Fitting a nanobody to a HigA antidote protein

How can one binder cover acidic side chains, exposed backbone and hydrophobic patches that lie side by side? Polar groups need new partners when they lose water, while nonpolar surfaces need a matching shape. This site belongs to a HigA family addiction module antidote protein from Alphaproteobacteria. All structures and binding changes here are computed, and none has been checked by experiment.

The target, possibly one domain of the protein: MARSTAAVGPRDWLPNPTPADILLEDFLKPIGMSQTALAKAIGLPPRRINEIVRGKRAVSADIDLRLGRYWRLSDGFWLGLQNSYDLME

The starting nanobody: QVQLVESGGALVQPGGSLRLSCAASGFTTNVIFVKWYRQAPGKEREWVAGINYLLGIKSYEDSVEGRFTISRDDARNTVYLQMNSLKPEDTAVYYCTKIVYDSSRGRALSYWGQGTQVTVSS

Numbering is sequential along each chain, with no antibody scheme. At the start, binder Phe33 lies against target Ile22, Asp26, Phe27 and Phe77. The framework takes part too: Tyr37 hydrogen-bonds to target Glu25, and Arg45 and Asp62 form salt bridges with target Asp21 and Lys29, respectively. Each trial modifies the best design so far, called the current lead.

What does Leu54→Asn do in CDR2, where the leucine grazes target Phe27 and Leu73? It gives a predicted loss, and the starting design stays. The variant cannot be placed reliably, though a polar amide plausibly suits these nonpolar neighbors less well.

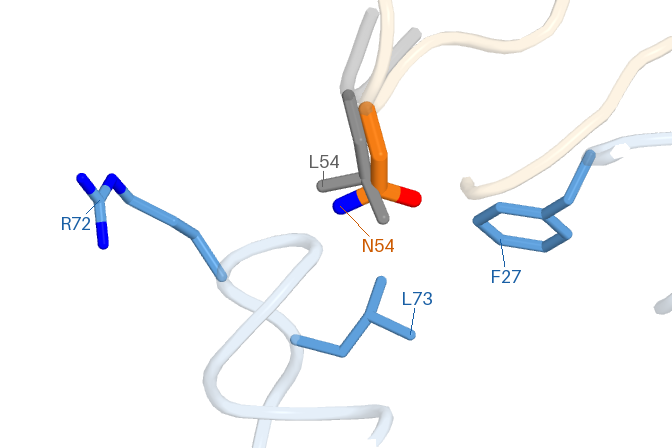
Leu54→Asn near target Phe27 and Leu73, with the old side chain gray, the new one orange and target residues blue. Dashes in these pictures mark polar contacts in a single prediction; the text counts only contacts that most of the models share.

Binder Asn52 and Ser59 hydrogen-bond to the backbone of target Asp26 and Glu25, respectively, and the serine also touches Pro30. What follows from Asn52→Tyr with Ser59→Ala? The modelled interaction gets far weaker. No dependable pose emerges; lost backbone bonds are a possible cause, but the substitutions cannot be judged separately.

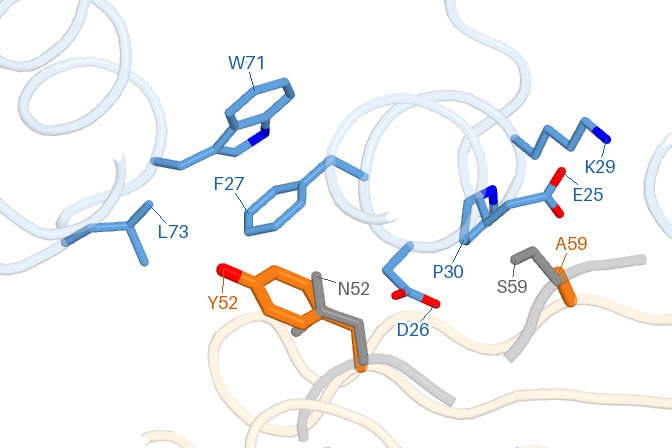
Asn52→Tyr and Ser59→Ala beside target Glu25, Asp26 and Pro30.

In CDR1, Lys35 forms salt bridges with target Glu25 and Asp26. How does Lys35→Arg fare? It is computed to be favorable and becomes the current lead. Arginine pairs with Asp21 and Asp26 while resting against Glu25, perhaps helped by its broad charged group. The pose also shifts, bringing binder Leu54, Ser110 and Trp112 to target Leu73, Pro15 and Trp13, respectively.

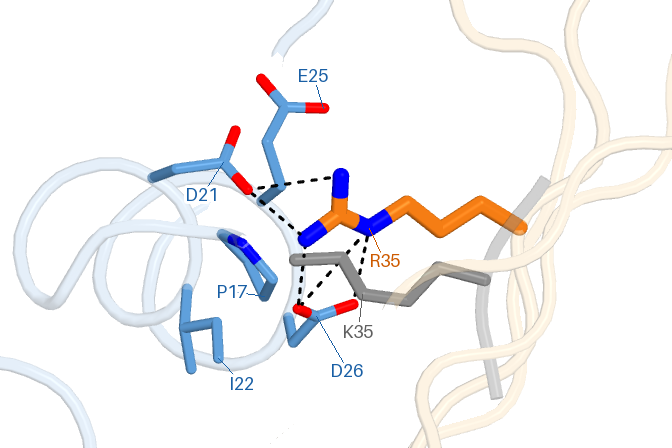
Lys35→Arg among target Asp21, Glu25 and Asp26.

In CDR3, Gly106 skims target Gly80 and Ser84, while Ser110 hydrogen-bonds to the backbone of target Leu14 and Pro15. What comes of Gly106→Arg with Ser110→Glu? The result is a predicted loss. In a shifted pose, both new residues make only glancing contact, and the missing serine bonds may be the cost.

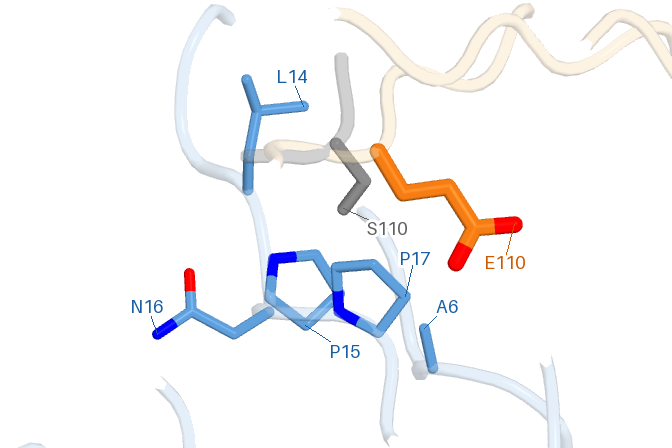
Ser110→Glu near target Leu14, Pro15 and Pro17.

With binder Arg35 bridging target Asp21 and Asp26, and Ser110 bonded to the target backbone, what do Arg35→Lys and Ser110→Trp do? They bring a predicted gain and are carried forward. The pose shifts and lysine again pairs with Glu25 and Asp26. Tryptophan spreads across target Asn16, Pro17, Ser84, Tyr85 and Met88 and hydrogen-bonds to the Pro17 backbone. Only Trp110 now differs from the start, so the advance over that design belongs to it, probably because its ring spans loop and helix.

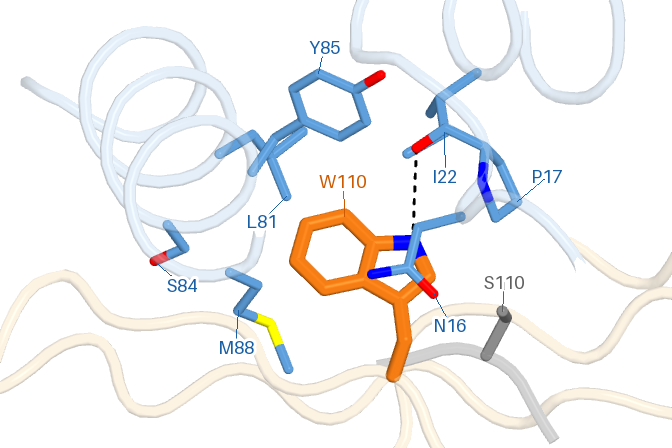
Ser110→Trp with target Asn16, Pro17, Ser84, Tyr85 and Met88.

What if Lys35→Asn and Trp110→Ser replace the binder's partners for that acidic pair and that loop and helix surface? A large predicted loss follows. There is no trustworthy pose to inspect, but shorter, neutral side chains would presumably give up both charge pairing and buried surface.

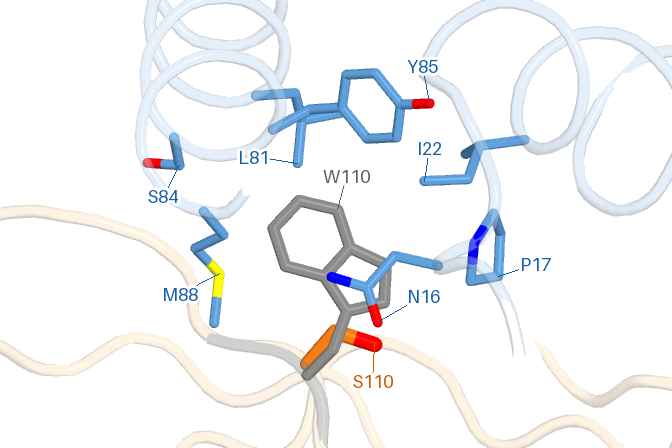
Trp110→Ser, laid onto the earlier design's pose, near target Pro17, Tyr85 and Met88.

Binder Tyr101 touches target Phe77, and Trp110 reaches from target Pro17 to Met88. How does Tyr101→Met with Trp110→Leu compare? The pair is computed to be strongly unfavorable. Methionine still meets Phe77, but leucine reaches only Asn16, and the shifted binder loses its salt bridge to Glu25. Hydrophobicity alone seems insufficient at 110, although the methionine may contribute.

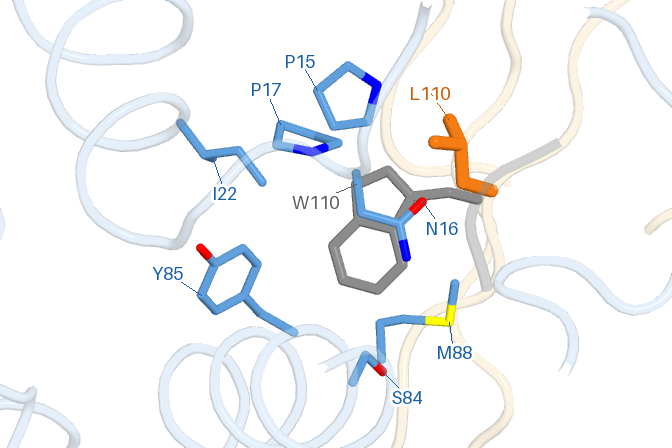
Trp110→Leu near target Asn16, Pro17 and Tyr85.

Binder Lys58 only brushes target Pro30, while Trp110 covers target Pro17 and the nearby helix. What happens with Lys58→Thr and Trp110→Ala? The modelled interaction weakens greatly. Threonine remains peripheral, alanine keeps only Asn16, and binder Ile99 loses target Ile22. The contacts point toward the missing ring, though this trial does not isolate it.

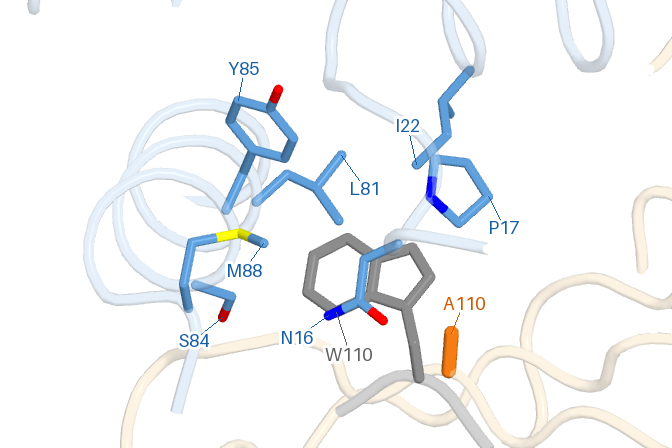
Trp110→Ala with target Asn16, Pro17 and Met88.

Binder Leu54 now rests on target Leu73 and Phe77, and Gly106 lies at the fringe of target Gly80 and Ser84. What is the effect of Leu54→Phe with Gly106→Arg? It is a predicted loss. Phenylalanine keeps the same partners and arginine merely skims the surface, so the contacts offer no clear explanation.

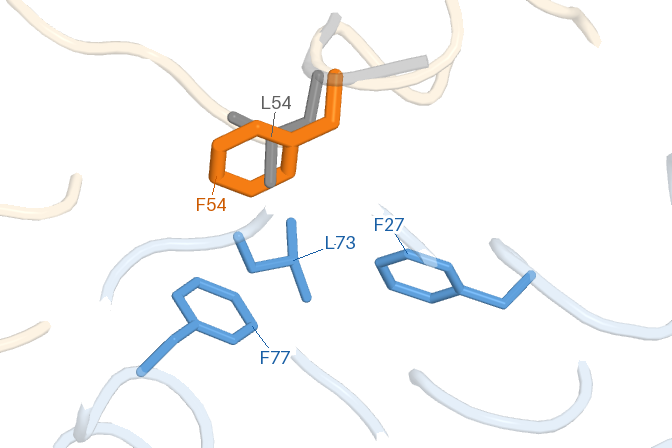
Leu54→Phe beside target Phe27, Leu73 and Phe77.

Binder Phe33 sits among target Ile22, Asp26, Phe27 and Phe77, with Trp110 over the patch around target Pro17. How do Phe33→Ser and Trp110→Ala fare? Together they are computed to be unfavorable. Serine hydrogen-bonds to Asp26, alanine hardly reaches the target, and the pose shifts. The new bond probably cannot repay the lost aromatic packing, though it is unclear why this pair costs less than the earlier one containing Ala110.

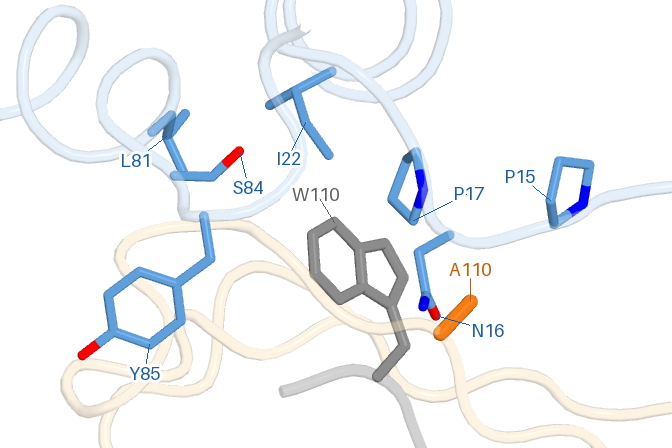
Trp110→Ala near target Pro15, Asn16 and Pro17.

What does Leu54→Phe do alone, at the binder's contact with target Leu73 and Phe77? The modelled interaction gets weaker, so this substitution carries a cost even without Arg106. Its partners are unchanged, and a poorer fit for the rigid ring is only a guess.

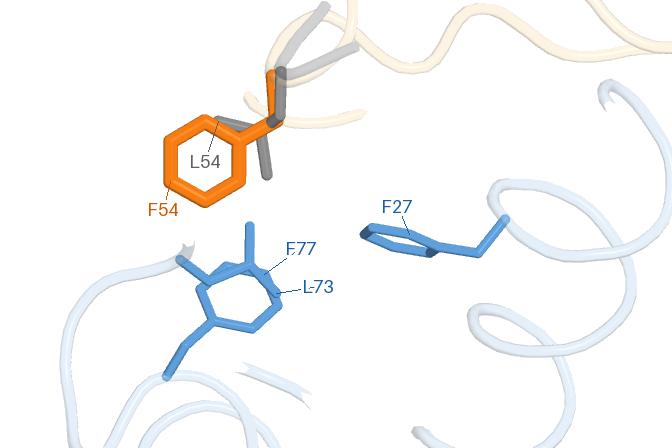
Leu54→Phe with target Phe27, Leu73 and Phe77.

Binder Asn52 touches target Asp26 and hydrogen-bonds to its backbone. Where does Asn52→Val lead? It produces a large predicted loss, with no reliable pose. Valine's side chain cannot hydrogen-bond and the earlier tyrosine is much longer, suggesting that this position needs a compact polar group.

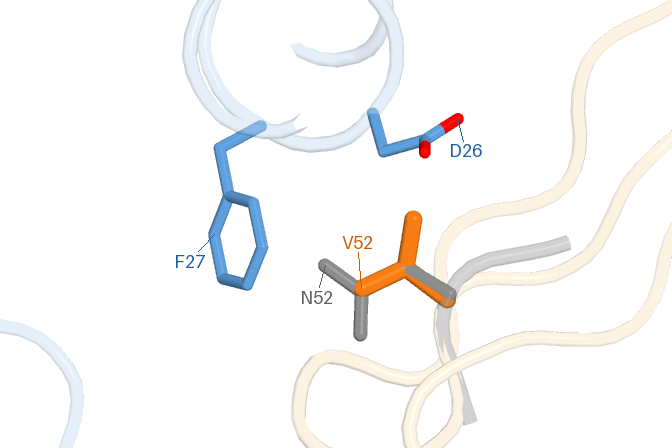
Asn52→Val beside target Asp26 and Phe27.

How does Leu54→Ile, an exchange of isomers, affect the binder where it meets target Leu73 and Phe77? It is computed to be very unfavorable. Isoleucine keeps both partners and adds Phe27, but the pose shifts: binder Phe33 loses target Phe77, and Lys35 loses its salt bridge to target Glu25. Branching next to the backbone may disturb how the wider interface sits.

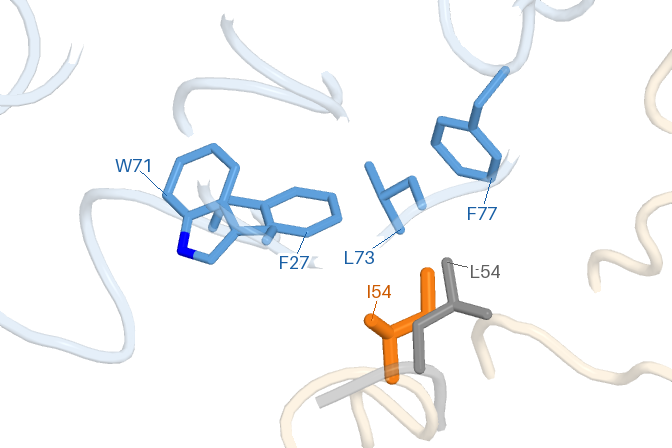
Leu54→Ile among target Phe27, Trp71, Leu73 and Phe77.

Binder Ile57 contacts target Pro30, and the backbone of Ala108 in CDR3 hydrogen-bonds to target Ser84. What results from Ile57→Val with Ala108→Trp? The modelled interaction gets stronger, making this the current lead. Valine retains Pro30, while tryptophan keeps the backbone bond and lies against Phe77, Leu81 and Ser84. Covering more helix may outweigh the contacts lost by binder Ile32 and Leu54, but neither substitution is tested alone.

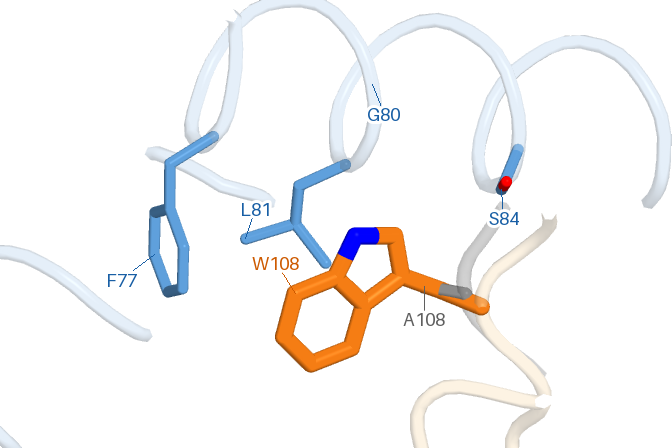
Ala108→Trp with target Phe77, Gly80, Leu81 and Ser84.

Binder Trp110 now touches target Leu81 as well as its earlier partners. What does Trp110→Arg bring? The predicted loss is large. Arginine only grazes the target loop from Leu14 to Pro17, the pose moves, and binder Lys35 no longer pairs with target Glu25. A flexible, charged chain seems a poor match for this largely nonpolar patch.

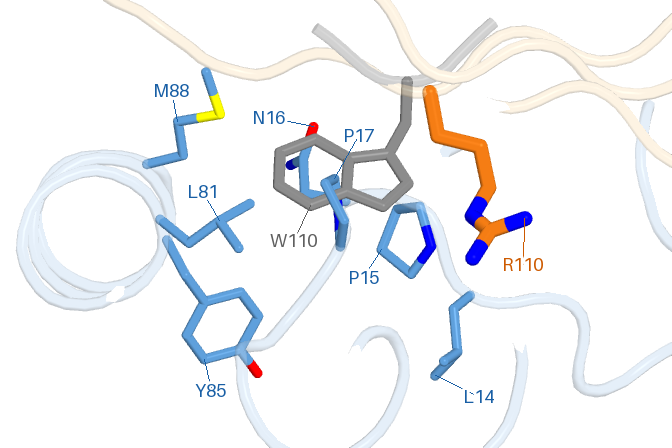
Trp110→Arg near target Leu14, Pro17, Leu81 and Tyr85.

What about Lys58→Thr alone, where the binder's lysine scarcely meets target Pro30? Predicted binding is essentially unchanged, and the current lead keeps lysine. Threonine is just as marginal a contact, which suggests that the earlier loss with Trp110→Ala comes mainly from position 110.

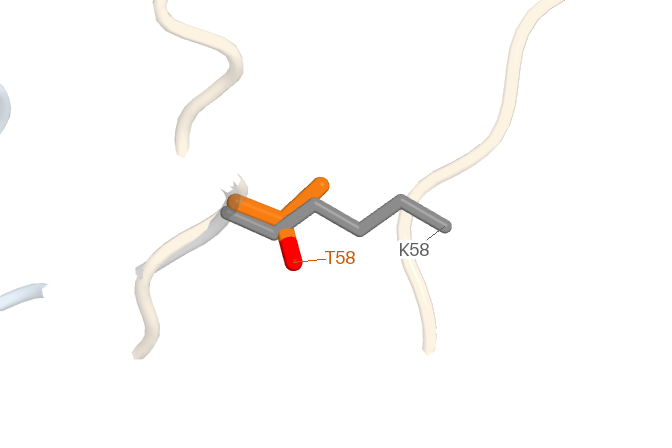
Lys58→Thr, with no target residue close enough to be drawn.

And Trp110→Ala alone, at the contact with target Asn16, Pro17, Leu81, Ser84, Tyr85 and Met88? It is computed to be unfavorable. Alanine just brushes Asn16, and binder Arg45 and Ile99 lose their packing with target Leu14 and Ile22. Binder Trp108 picks up target Gly80 but apparently cannot make up for the absent ring.

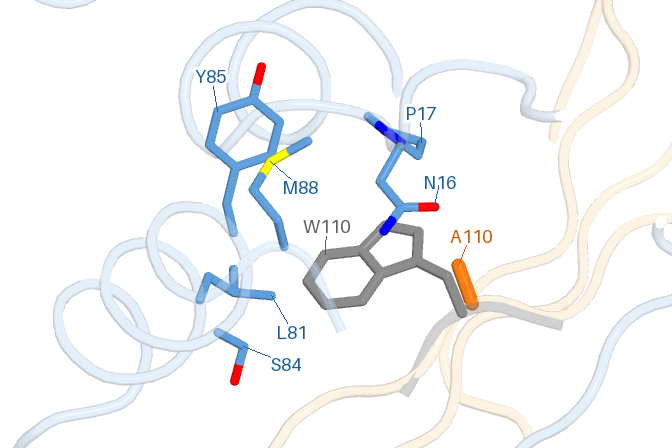
Trp110→Ala beside target Asn16, Pro17, Leu81 and Met88.

Binder Leu55 lies against target Phe27 and Trp71, while Arg107 lightly touches target Ser84. How does Leu55→Ile with Arg107→Asn turn out? The modelled interaction becomes far weaker. Both positions keep their partners, so the contacts leave this unexplained; altered branching and lost charge are both candidates.

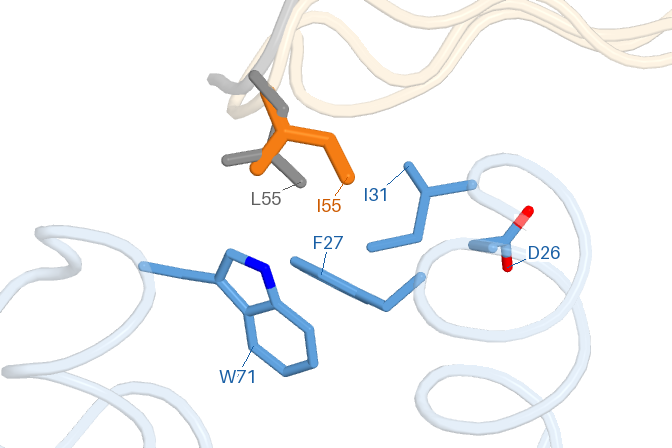
Leu55→Ile near target Phe27 and Trp71.

The best design overall carries Ile57→Val, Ala108→Trp and Ser110→Trp, with a large predicted gain over the start and a confidently modelled interface.

Its sequence: QVQLVESGGALVQPGGSLRLSCAASGFTTNVIFVKWYRQAPGKEREWVAGINYLLGVKSYEDSVEGRFTISRDDARNTVYLQMNSLKPEDTAVYYCTKIVYDSSRGRWLWYWGQGTQVTVSS

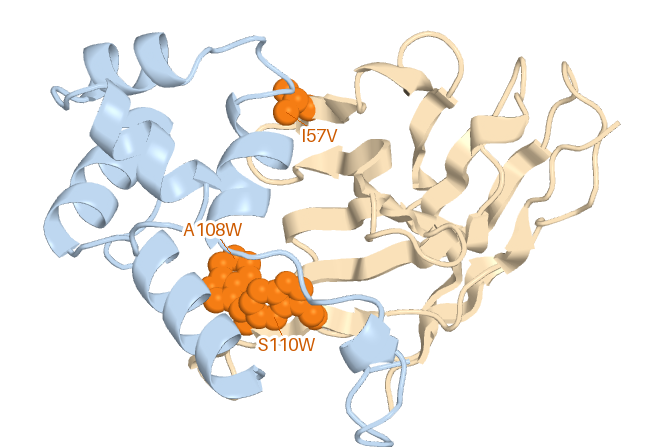
The final complex, with the target pale blue, the binder pale orange and side chains that differ from the start as orange spheres.

The predictions favor a binder that combines broad aromatic packing with well-placed polar groups. The clearest preference is tryptophan at binder position 110, joining the target's Pro17 loop to the helix bearing Tyr85 and Met88. Trp108, favored in combination with Val57, extends that cover to target Phe77, which binder Phe33 also meets. Facing target Glu25 and Asp26, the models favor a positive side chain at 35, supported by hydrogen bonds from Asn52, Ser59 and framework Tyr37. Leucine is the best residue tried at 54, whereas peripheral position 58 accepts lysine or threonine.

The same predictions argue against small, aliphatic or charged replacements for Trp110, against giving up the amide at 52, and against asparagine, phenylalanine or isoleucine at 54. Phe33 and Leu55 are safer kept, although each is changed only alongside another substitution. On this target's hydrophobic patches, the shape of a side chain appears to matter along with its nonpolar character.